# An antibody Fv against a Mop domain-containing protein

The surface this antibody covers on its target, a Mop domain-containing protein, is a patch of strands rich in small nonpolar residues, bordered by loops, one of them acidic. All structures and binding outcomes described here are computed predictions, and none comes from an experiment.

Target sequence: MKTSARNHFSGEVTAIHSGAVNDEVTLKIGNASVVAVITQASTKSLGLAVGSKASALIKASSVIVMVDADASKVSARNVFVGTVLSIKAGAVNSDVTISAGALEIAAIITNDSVARLGLATGKPVAAVVKASSVILAVD

Starting Fv: VH: QVELVQSGAEVKKPGESLKISCKGSGYVFTLYTIGWVRQAPGKGLEWMGEIQLFRSKIEYSPSFQGQVTISADKSISTAYLQWSSLKASDTAMYYCARKLQLQTGYDYWGQGTLVTVSS VL: DIALTQPASVSGSPGQSITISCTGTSSDGSKLLAVSWYQQHPGKAPKLMIYEDSKRPSGVSNRFSGSKSGNTASLTISGLQAEDEADYYCSSTTTSSDTLVFGGGTKLTVL

Computed backbone of the complex, before any changes:
């Protein structure tokens, strides 16, 4: 499968918590877990259950980079601590790659933000992603 | 510049409570995990558990589950290890250490807190 | 759940190379992940020498190298020096648990 989402992580569903309209689905990817919030209709149409294989798709523009993060102070369910692997500067935005355990996460952030946060290779950071911004896919 | 400074040595009697501390400085405390490692006199290292500061999530070794309490106060960059009732077998050196991610290992260690429990 | 087994002691002469093994055994099919190695001199806190199987932290000599094959990890020290005499511990997590375990430790003597 080819998509415009730069982040494509394959794993196994380990939990599904149903609400009134939406399901919270947890996907285990190596030693990391990714949380997605999708509609109950989507859970059914994808045939997701605990033990199902699935992929998480996350656009690089949906990744927030923080240099000081506390999951209890942000509403995003996905906070992945790691280090900056590379920064490729463009005209306005930079392509930042972060190593976060089993995940190699791409983020696109403004050049001004790279400078303001003091981002450099090796710097500890958190990659932050809202659960509603995670797309689940099956083969 | 990165430092983990632990509270001083303790001499206690069986049945007493104890809370020892580990203060981090020179880095962004909330991005890291603080682990606790026990070393009995003349023995090897034993992993007791850890607290992921960014999630306030605590993991214990099965051997120490229910034996100790791990906690932290993020406002003062300090992690704690606590006993409600010490035993003579708790006599050991206790280290705190930090890691960024599960796979990166503990890159900085505190100086250790010697706890002596004798009747 | 996994146990890590190290030899109790190893020895070598100055200038030689030695290898310390760390073998994981489990009853539940767990595999070693992300092995780390620590050096501990008497009376001192442990020092991280290798992480993620084979990576060296900044400031650790390239005389120290790590590898992993299957459920066995190895620390190799080349060009042995007197100051390498210490206790060495491996550590790992497992595929079935988010907990960490240490090996029993290996005493390195430099003759």
């Amino acid at each position: 499968m080819k998509t415009s989402a730069r982040n494509h992580f394959s794993g196994e569903v380990t939990a599904i918590h149903s609400g009134a309209v939406n399901d919270e689905v947890t996907l285990k990817i190596g030693n990391a877990s990714v949380v997605a919030v999708i509609t109950q209709a989507s859970t059914k149409s994808l045939g997701l259950a605990v033990g199902s294989k699935a992929s998480a798709l996350i656009k690089a523009s949906s990744v927030i980079v923080m240099v000081d993060a506390d999951a209890s102070k942000v509403s995003a369910r996905n906070v992945f601590v790691g280090t900056v692997l590379s920064i490729k500067a463009g005209a306005v935005n930079s392509d930042v790659t972060i190593s976060a355990g089993a995940l190699e996460i791409a983020a696109i952030i403004t050049n001004d933000s790279v400078a303001r946060l003091g981002l450099a290779t090796g710097k500890p950071v958190a990659a932050v992603v809202k659960a509603s911004s995670v797309i689940l896919a099956v083969d | 510049q990165v430092e983990l400074v632990q509270s001083g040595a303790e001499v206690k009697k069986p049945g007493e409570s104890l809370k020892i501390s580990c203060k981090g400085s020179g880095y962004v405390f909330t991005l890291y995990t603080i682990g606790w490692v026990r070393q009995a006199p003349g023995k090897g290292l034993e992993w007791m558990g850890e607290i992921q500061l960014f999630r306030s999530k605590i993991e214990y070794s099965p051997s120490f589950q229910g034996q100790v309490t791990i906690s932290a106060d993020k406002s003062i960059s300090t992690a704690y290890l606590q006993w409600s009732s010490l035993k003579a077998s708790d006599t050991a050196m206790y280290y705190c250490a930090r890691k960024l991610q599960l796979q990166t290992g503990y890159d900085y260690w505190g100086q250790g807190t010697l706890v002596t429990v004798s009747s | 759940d996994i146990a890590l087994t190290q030899p109790a002691s190893v020895s070598g002469s100055p200038g030689q190379s030695i290898t310390i093994s760390c073998t994981g055994t489990s009853s539940d099919g767990s595999k070693l992940l992300a092995v780390s190695w620590y050096q501990q001199h008497p009376g001192k806190a442990p020092k991280l020498m290798i992480y993620e199987d084979s990576k060296r932290p900044s400031g650790v000599s390239n005389r120290f190298s790590g590898s992993k094959s299957g459920n066995t990890a190895s620390l190799t020290i080349s060009g042995l020096q007197a100051e390498d005499e210490a206790d060495y511990y491996c550590s790992s997590t497992t595929t079935s648990s988010d907990t960490l375990v240490f090996g029993g430790g290996t005493k390195l003597t430099v003759l």

Residues are numbered sequentially along each chain, without an antibody numbering scheme. Antibody residues carry the label VH or VL, and unlabelled residues belong to the target.

In the starting model, CDR-H1 reaches from the acidic loop at Asp68 to Val81 and Pro124. CDR-H2 lies by Ala71 and Val79, and CDR-H3 extends from Val81 toward Asn31. Each step makes one or two swaps in the parent, the best design so far, and is judged against it.

## CDR-H1 and CDR-H3 around Val81

Step 1 combines VH L31D+L102I. In the parent, VH Leu31 rests against Val81, Pro124 and Val125, while VH Leu102 touches Asn31. Predicted binding is far weaker, and the variant has no reliable pose. A carboxylate on a nonpolar patch is a plausible cause, since it sheds water without gaining a partner, but the effects of the two swaps cannot be separated.

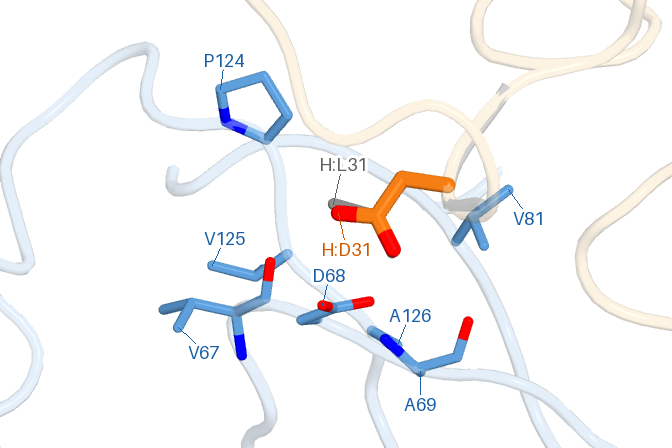
VH L31D is laid onto the parent's pose near Val81, Pro124 and Val125, with the old side chain gray, the new one orange and target residues blue. Throughout, dashed lines are the polar contacts of just the one model drawn; the text goes by what most predictions agree on, which may be fewer bonds.

Step 2, VH L102S+Q103Y, changes the leucine touching Asn31 and the glutamine lying against Gly101. The pair underperforms in silico. Its contacts are uncertain, so either the lost nonpolar surface or the added aromatic bulk could be responsible.

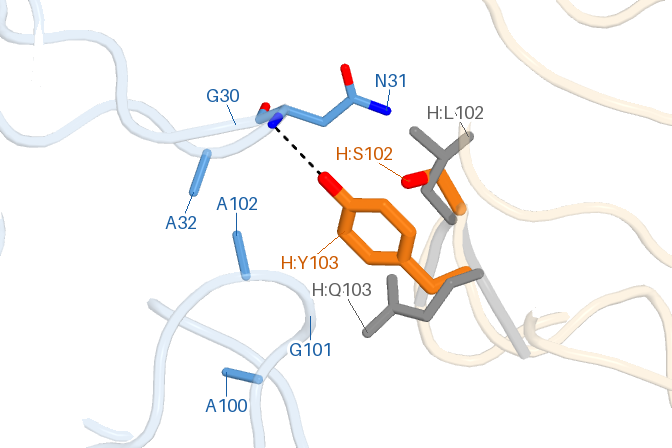
VH L102S+Q103Y is shown beside Asn31, Ala100 and Gly101.

In step 3, VH L31I exchanges the leucine on Val81, Pro124 and Val125 for its isomer. Predicted binding falls sharply, and no dependable pose emerges. Size and hydrophobicity hardly change, which points to shape: isoleucine branches at the beta carbon, next to the backbone, where there may be little room.

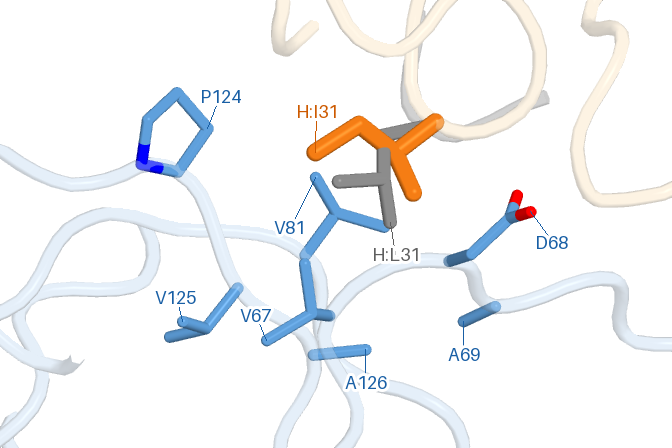
VH L31I is shown with Asp68, Val81, Pro124 and Val125.

Step 4 makes the swap VH T30Q. The threonine hydrogen-bonds to Asp68 and to the backbone of Ala69. The variant does far worse in silico and cannot be placed with confidence. Glutamine can also form hydrogen bonds, but its longer, more flexible chain probably overshoots such close partners.

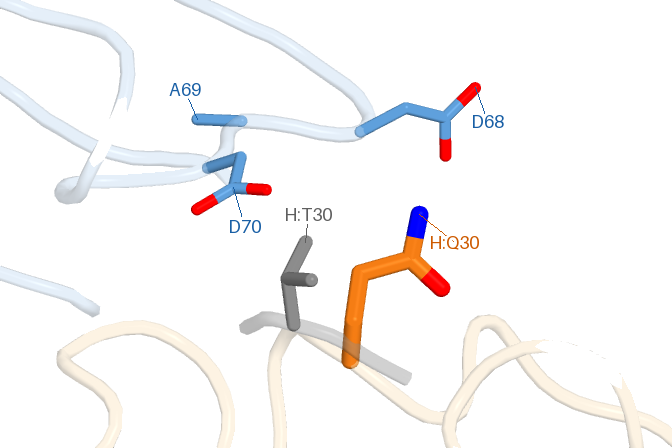
VH T30Q appears next to Asp68, Ala69 and Asp70.

Step 5, VH Q101S, shortens a side chain that lies across Val81, Gly82 and Ala100. Predicted binding is weaker. The new contacts are unresolved, though serine is likely too short to cover the same surface.

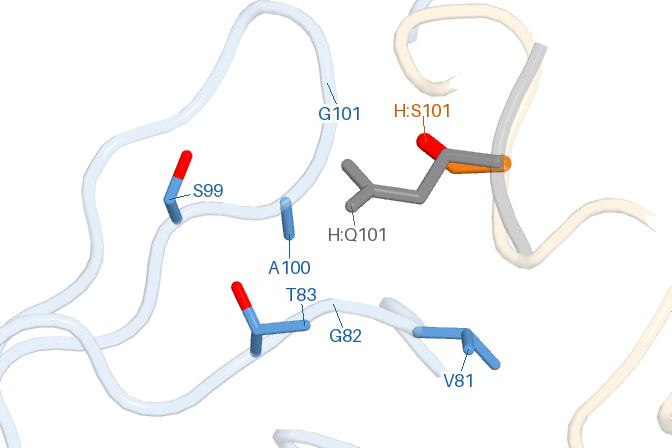
VH Q101S is shown with Val81, Gly82 and Ala100.

Step 6 enlarges two residues with VH Y32W+L100F. VH Tyr32 only grazes Pro124, whereas VH Leu100 sits on Val81, Gly82 and Pro124. This variant underperforms by a wide margin in silico and lacks a settled pose. Two larger side chains may crowd the space around Pro124, but neither can be blamed alone.

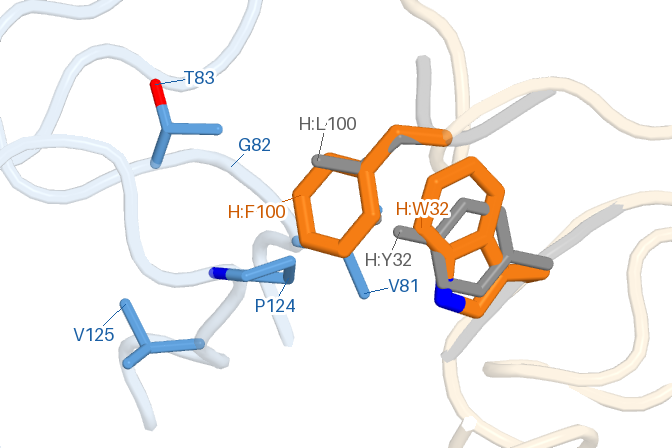
VH Y32W+L100F is laid onto the parent's pose near Val81, Gly82 and Pro124.

Step 7, VH L100I, changes only the leucine on Val81, Gly82 and Pro124. The result is weaker predicted binding, with no trustworthy pose. Moving the branch toward the backbone may spoil the fit over Gly82, where the lack of a side chain allows close approach. The starting design remains the parent.

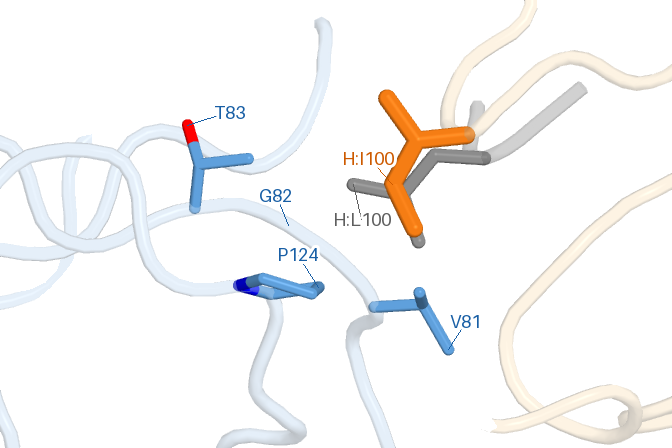
VH L100I is shown with Val81, Gly82, Thr83 and Pro124.

## CDR-H2 beside Val79

Step 8 introduces VH R55W, replacing an arginine that hydrogen-bonds to the backbone of Val79. Predicted binding is stronger, and the variant becomes the parent. VH Trp55 lies against Ala71 and Val79, whose small nonpolar side chains probably suit a broad ring better than a flexible, charged group.

Nearby contacts shift as well. VH Phe54 leaves Val81 to pack against Ala71 and Val79, the backbone of VH Leu102 gains a hydrogen bond to Asn31, and VH Gln101 loses its packing with Gly82 and Ala100.

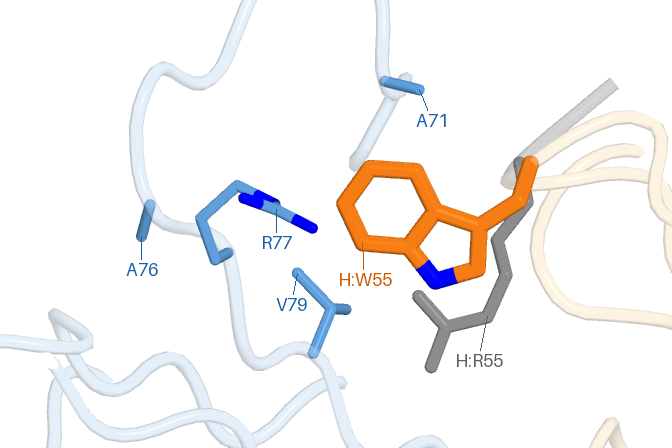
VH R55W is shown with Ala71, Ala76, Arg77 and Val79.

## The VH loops across the strands

Step 9 applies VH L31I+L102H. In the new parent, VH Leu31 touches Val81 and Pro124, and VH Leu102 rests on Phe80 and Ala100 while its backbone bonds to Asn31. Predicted binding is much weaker, and the pose is uncertain. VH L31I was damaging alone and could account for this, so the effect of the histidine remains unknown.

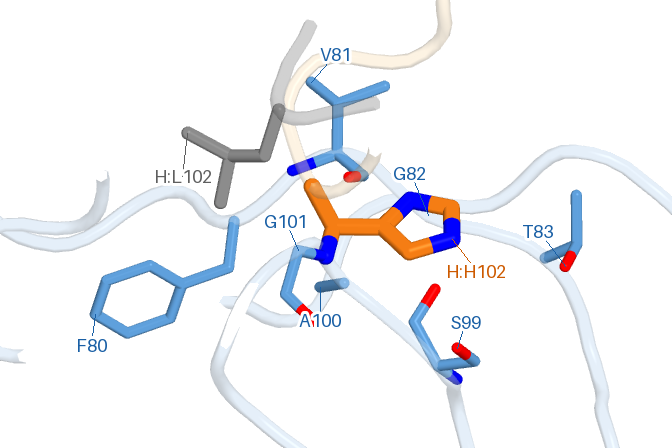
The VH L102H swap is shown near Phe80, Val81 and Ala100.

Step 10, VH W55Q+L102M, replaces the tryptophan on Ala71 and Val79 along with the leucine on Phe80 and Ala100. In silico it falls far behind the parent, yielding no reliable contacts. Loss of the ring is a reasonable explanation given step 8, although the more flexible methionine may contribute.

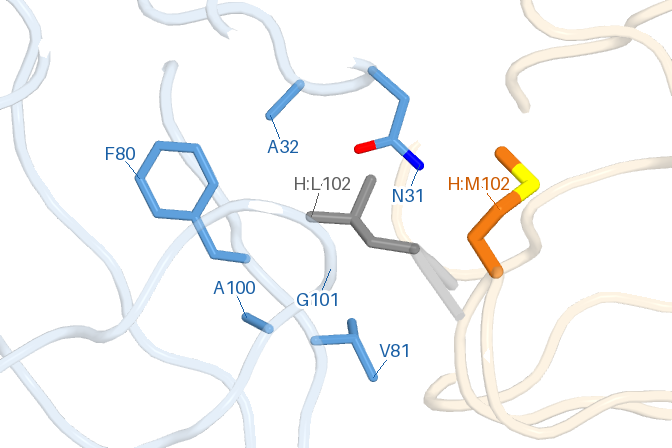
The VH L102M swap appears with Asn31, Ala32, Phe80 and Ala100.

Step 11 makes VH Q52R, at a CDR-H2 position with no persistent contact to the target. Predicted binding is far weaker, and the Fv has no clear placement. The contacts do not explain this result; an indirect effect on loop shape is possible.

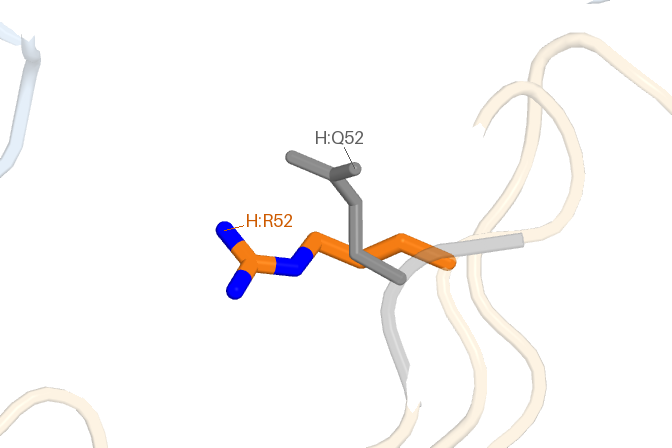
VH Q52R is shown with no target residue close enough to draw.

In step 12, VH L31V+Y32V shrinks both the leucine on Val81 and Pro124 and the tyrosine at the edge of Pro124. The pair underperforms heavily in silico, without a convincing pose. Valine at VH position 31 shares isoleucine's early branch and has less reach, but either swap could cause the loss.

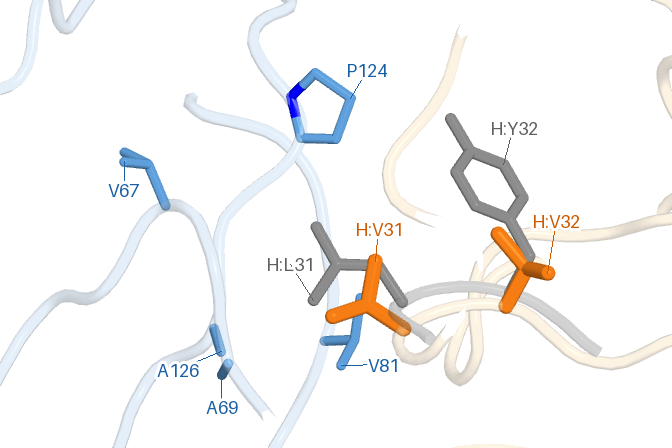
VH L31V+Y32V is laid onto the parent's pose near Ala69, Val81 and Pro124.

Step 13, VH L100T, puts a small polar residue where leucine covers Val81 and Gly82. Predicted binding drops steeply, and new contacts cannot be assigned. Threonine is beta-branched like the isoleucine of step 7 and also offers less nonpolar surface, so it probably covers this patch poorly.

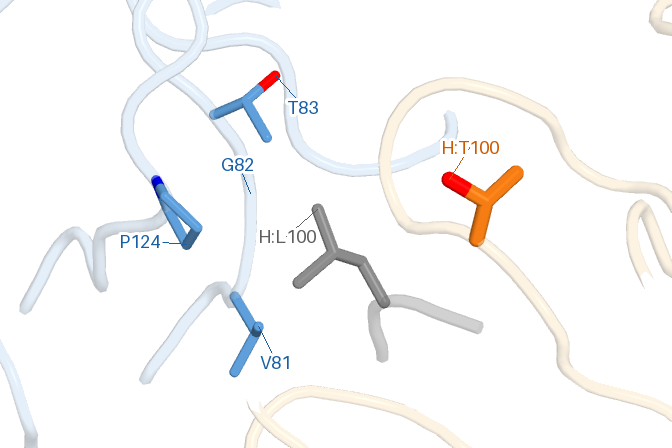
VH L100T is shown with Val81, Gly82, Thr83 and Pro124.

Step 14 isolates VH Y32V, removing a ring that only brushes Pro124. The variant is far weaker in predicted binding and finds no secure pose. So light a contact hardly explains the loss, and the tyrosine may instead support the neighbouring loops. The parent still carries VH R55W alone.

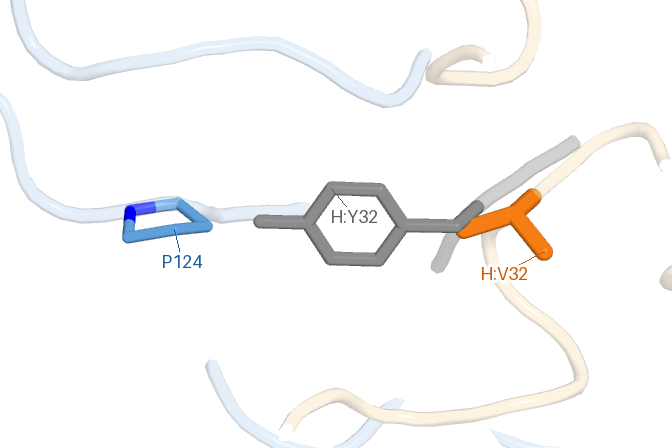
VH Y32V appears beside Pro124.

## CDR-H2 and CDR-H1 around Ala71

Step 15 pairs VH F54V+W55F. In the parent, VH Phe54 touches Ala69, Asp70, Ala71 and Val79, and VH Trp55 shares Ala71 and Val79. The variant outperforms the parent in silico, and both swaps are carried forward.

VH Val54 packs against Val79 and Val81 and makes a backbone-to-backbone hydrogen bond with Ala71, while VH Phe55 keeps the tryptophan's partners. In CDR-H1, VH Thr30 trades its bond to the Ala69 backbone for one to Asp68, VH Leu31 gains contact with Asp68, and VH Tyr32 settles against Pro124. VH Gln101 loses a bond to the Val81 backbone. Smaller side chains may let CDR-H2 seat more closely while retaining a ring, though neither swap can be credited separately.

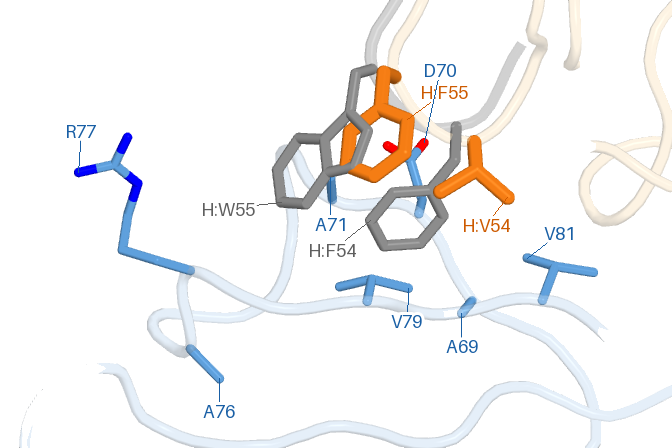
VH F54V+W55F is shown with Ala69, Asp70, Ala71, Val79 and Val81.

Step 16, VH L31Y, replaces a leucine that now touches Asp68, Val81 and Pro124. Predicted binding strengthens, and the swap is kept. VH Tyr31 lies against Ala71, Val81, Pro124, Val125 and Ala126, and hydrogen-bonds to the backbone of Met66, Asp68 and Ala69.

VH Thr30 gives up its bond to Asp68, packs against Asp70, and bonds to both Asp70 and the Ala71 backbone. VH Tyr32 loses its packing with Pro124, and VH Val54 its backbone bond to Ala71. Tyrosine probably suits the site because it avoids beta branching and charge, covers the nonpolar patch with its ring, and carries a hydroxyl far enough to reach the target's backbone.

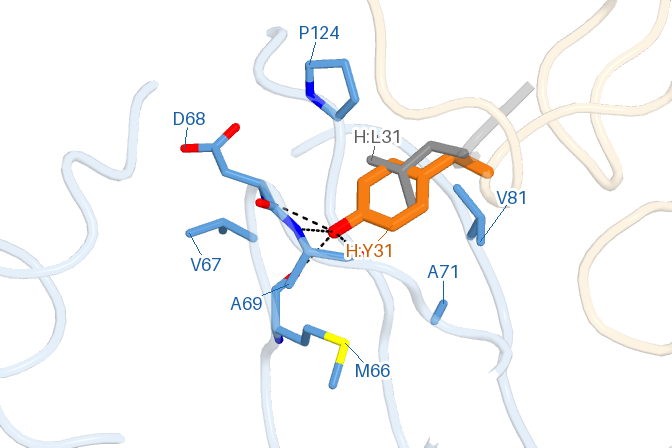
VH L31Y is shown with Met66, Asp68, Ala69, Ala71, Val81 and Pro124.

## The interface as a whole

The best design carries VH L31Y+F54V+R55F relative to the start, and its predicted binding is far stronger, with a confidently modelled interface.

Final Fv: VH: QVELVQSGAEVKKPGESLKISCKGSGYVFTYYTIGWVRQAPGKGLEWMGEIQLVFSKIEYSPSFQGQVTISADKSISTAYLQWSSLKASDTAMYYCARKLQLQTGYDYWGQGTLVTVSS VL: DIALTQPASVSGSPGQSITISCTGTSSDGSKLLAVSWYQQHPGKAPKLMIYEDSKRPSGVSNRFSGSKSGNTASLTISGLQAEDEADYYCSSTTTSSDTLVFGGGTKLTVL

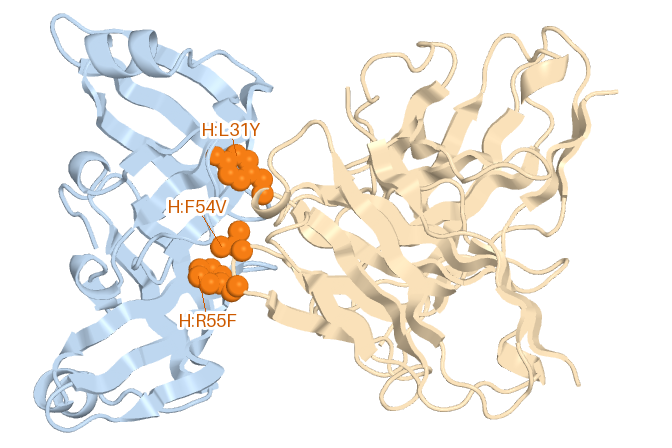
The final complex is shown with the target pale blue, the Fv pale orange and the side chains of VH L31Y+F54V+R55F as orange spheres.

The predictions favor a binder that covers the nonpolar strands around Val79, Val81 and Pro124 while hydrogen-bonding to nearby backbone. Tyrosine at VH position 31 does both. Beside it, the short polar VH Thr30 suits the acidic loop, and VH Val28 rests on Asp68. In CDR-H2, the favored pairing is a compact valine at VH position 54 with an aromatic ring at 55, both against Val79.

In CDR-H3, the models favor keeping VH Leu100 over Val81 and Gly82, and VH Gln101, which bonds to the backbone of Val79 and Val81. VH Leu102 touches Ala32, Phe80 and Ala100 and bonds through its backbone to Asn31, but it is never varied alone, so its preference is less certain. VL Asp98 supplies a salt bridge to Lys28 that no step tests.

The predictions argue against beta-branched residues at VH positions 31 and 100, a longer side chain at 30, a shorter one at 101, and probably a negative charge at 31. They also favor retaining VH Tyr32 and VH Gln52, where swaps are costly even though these residues have little direct contact with the target.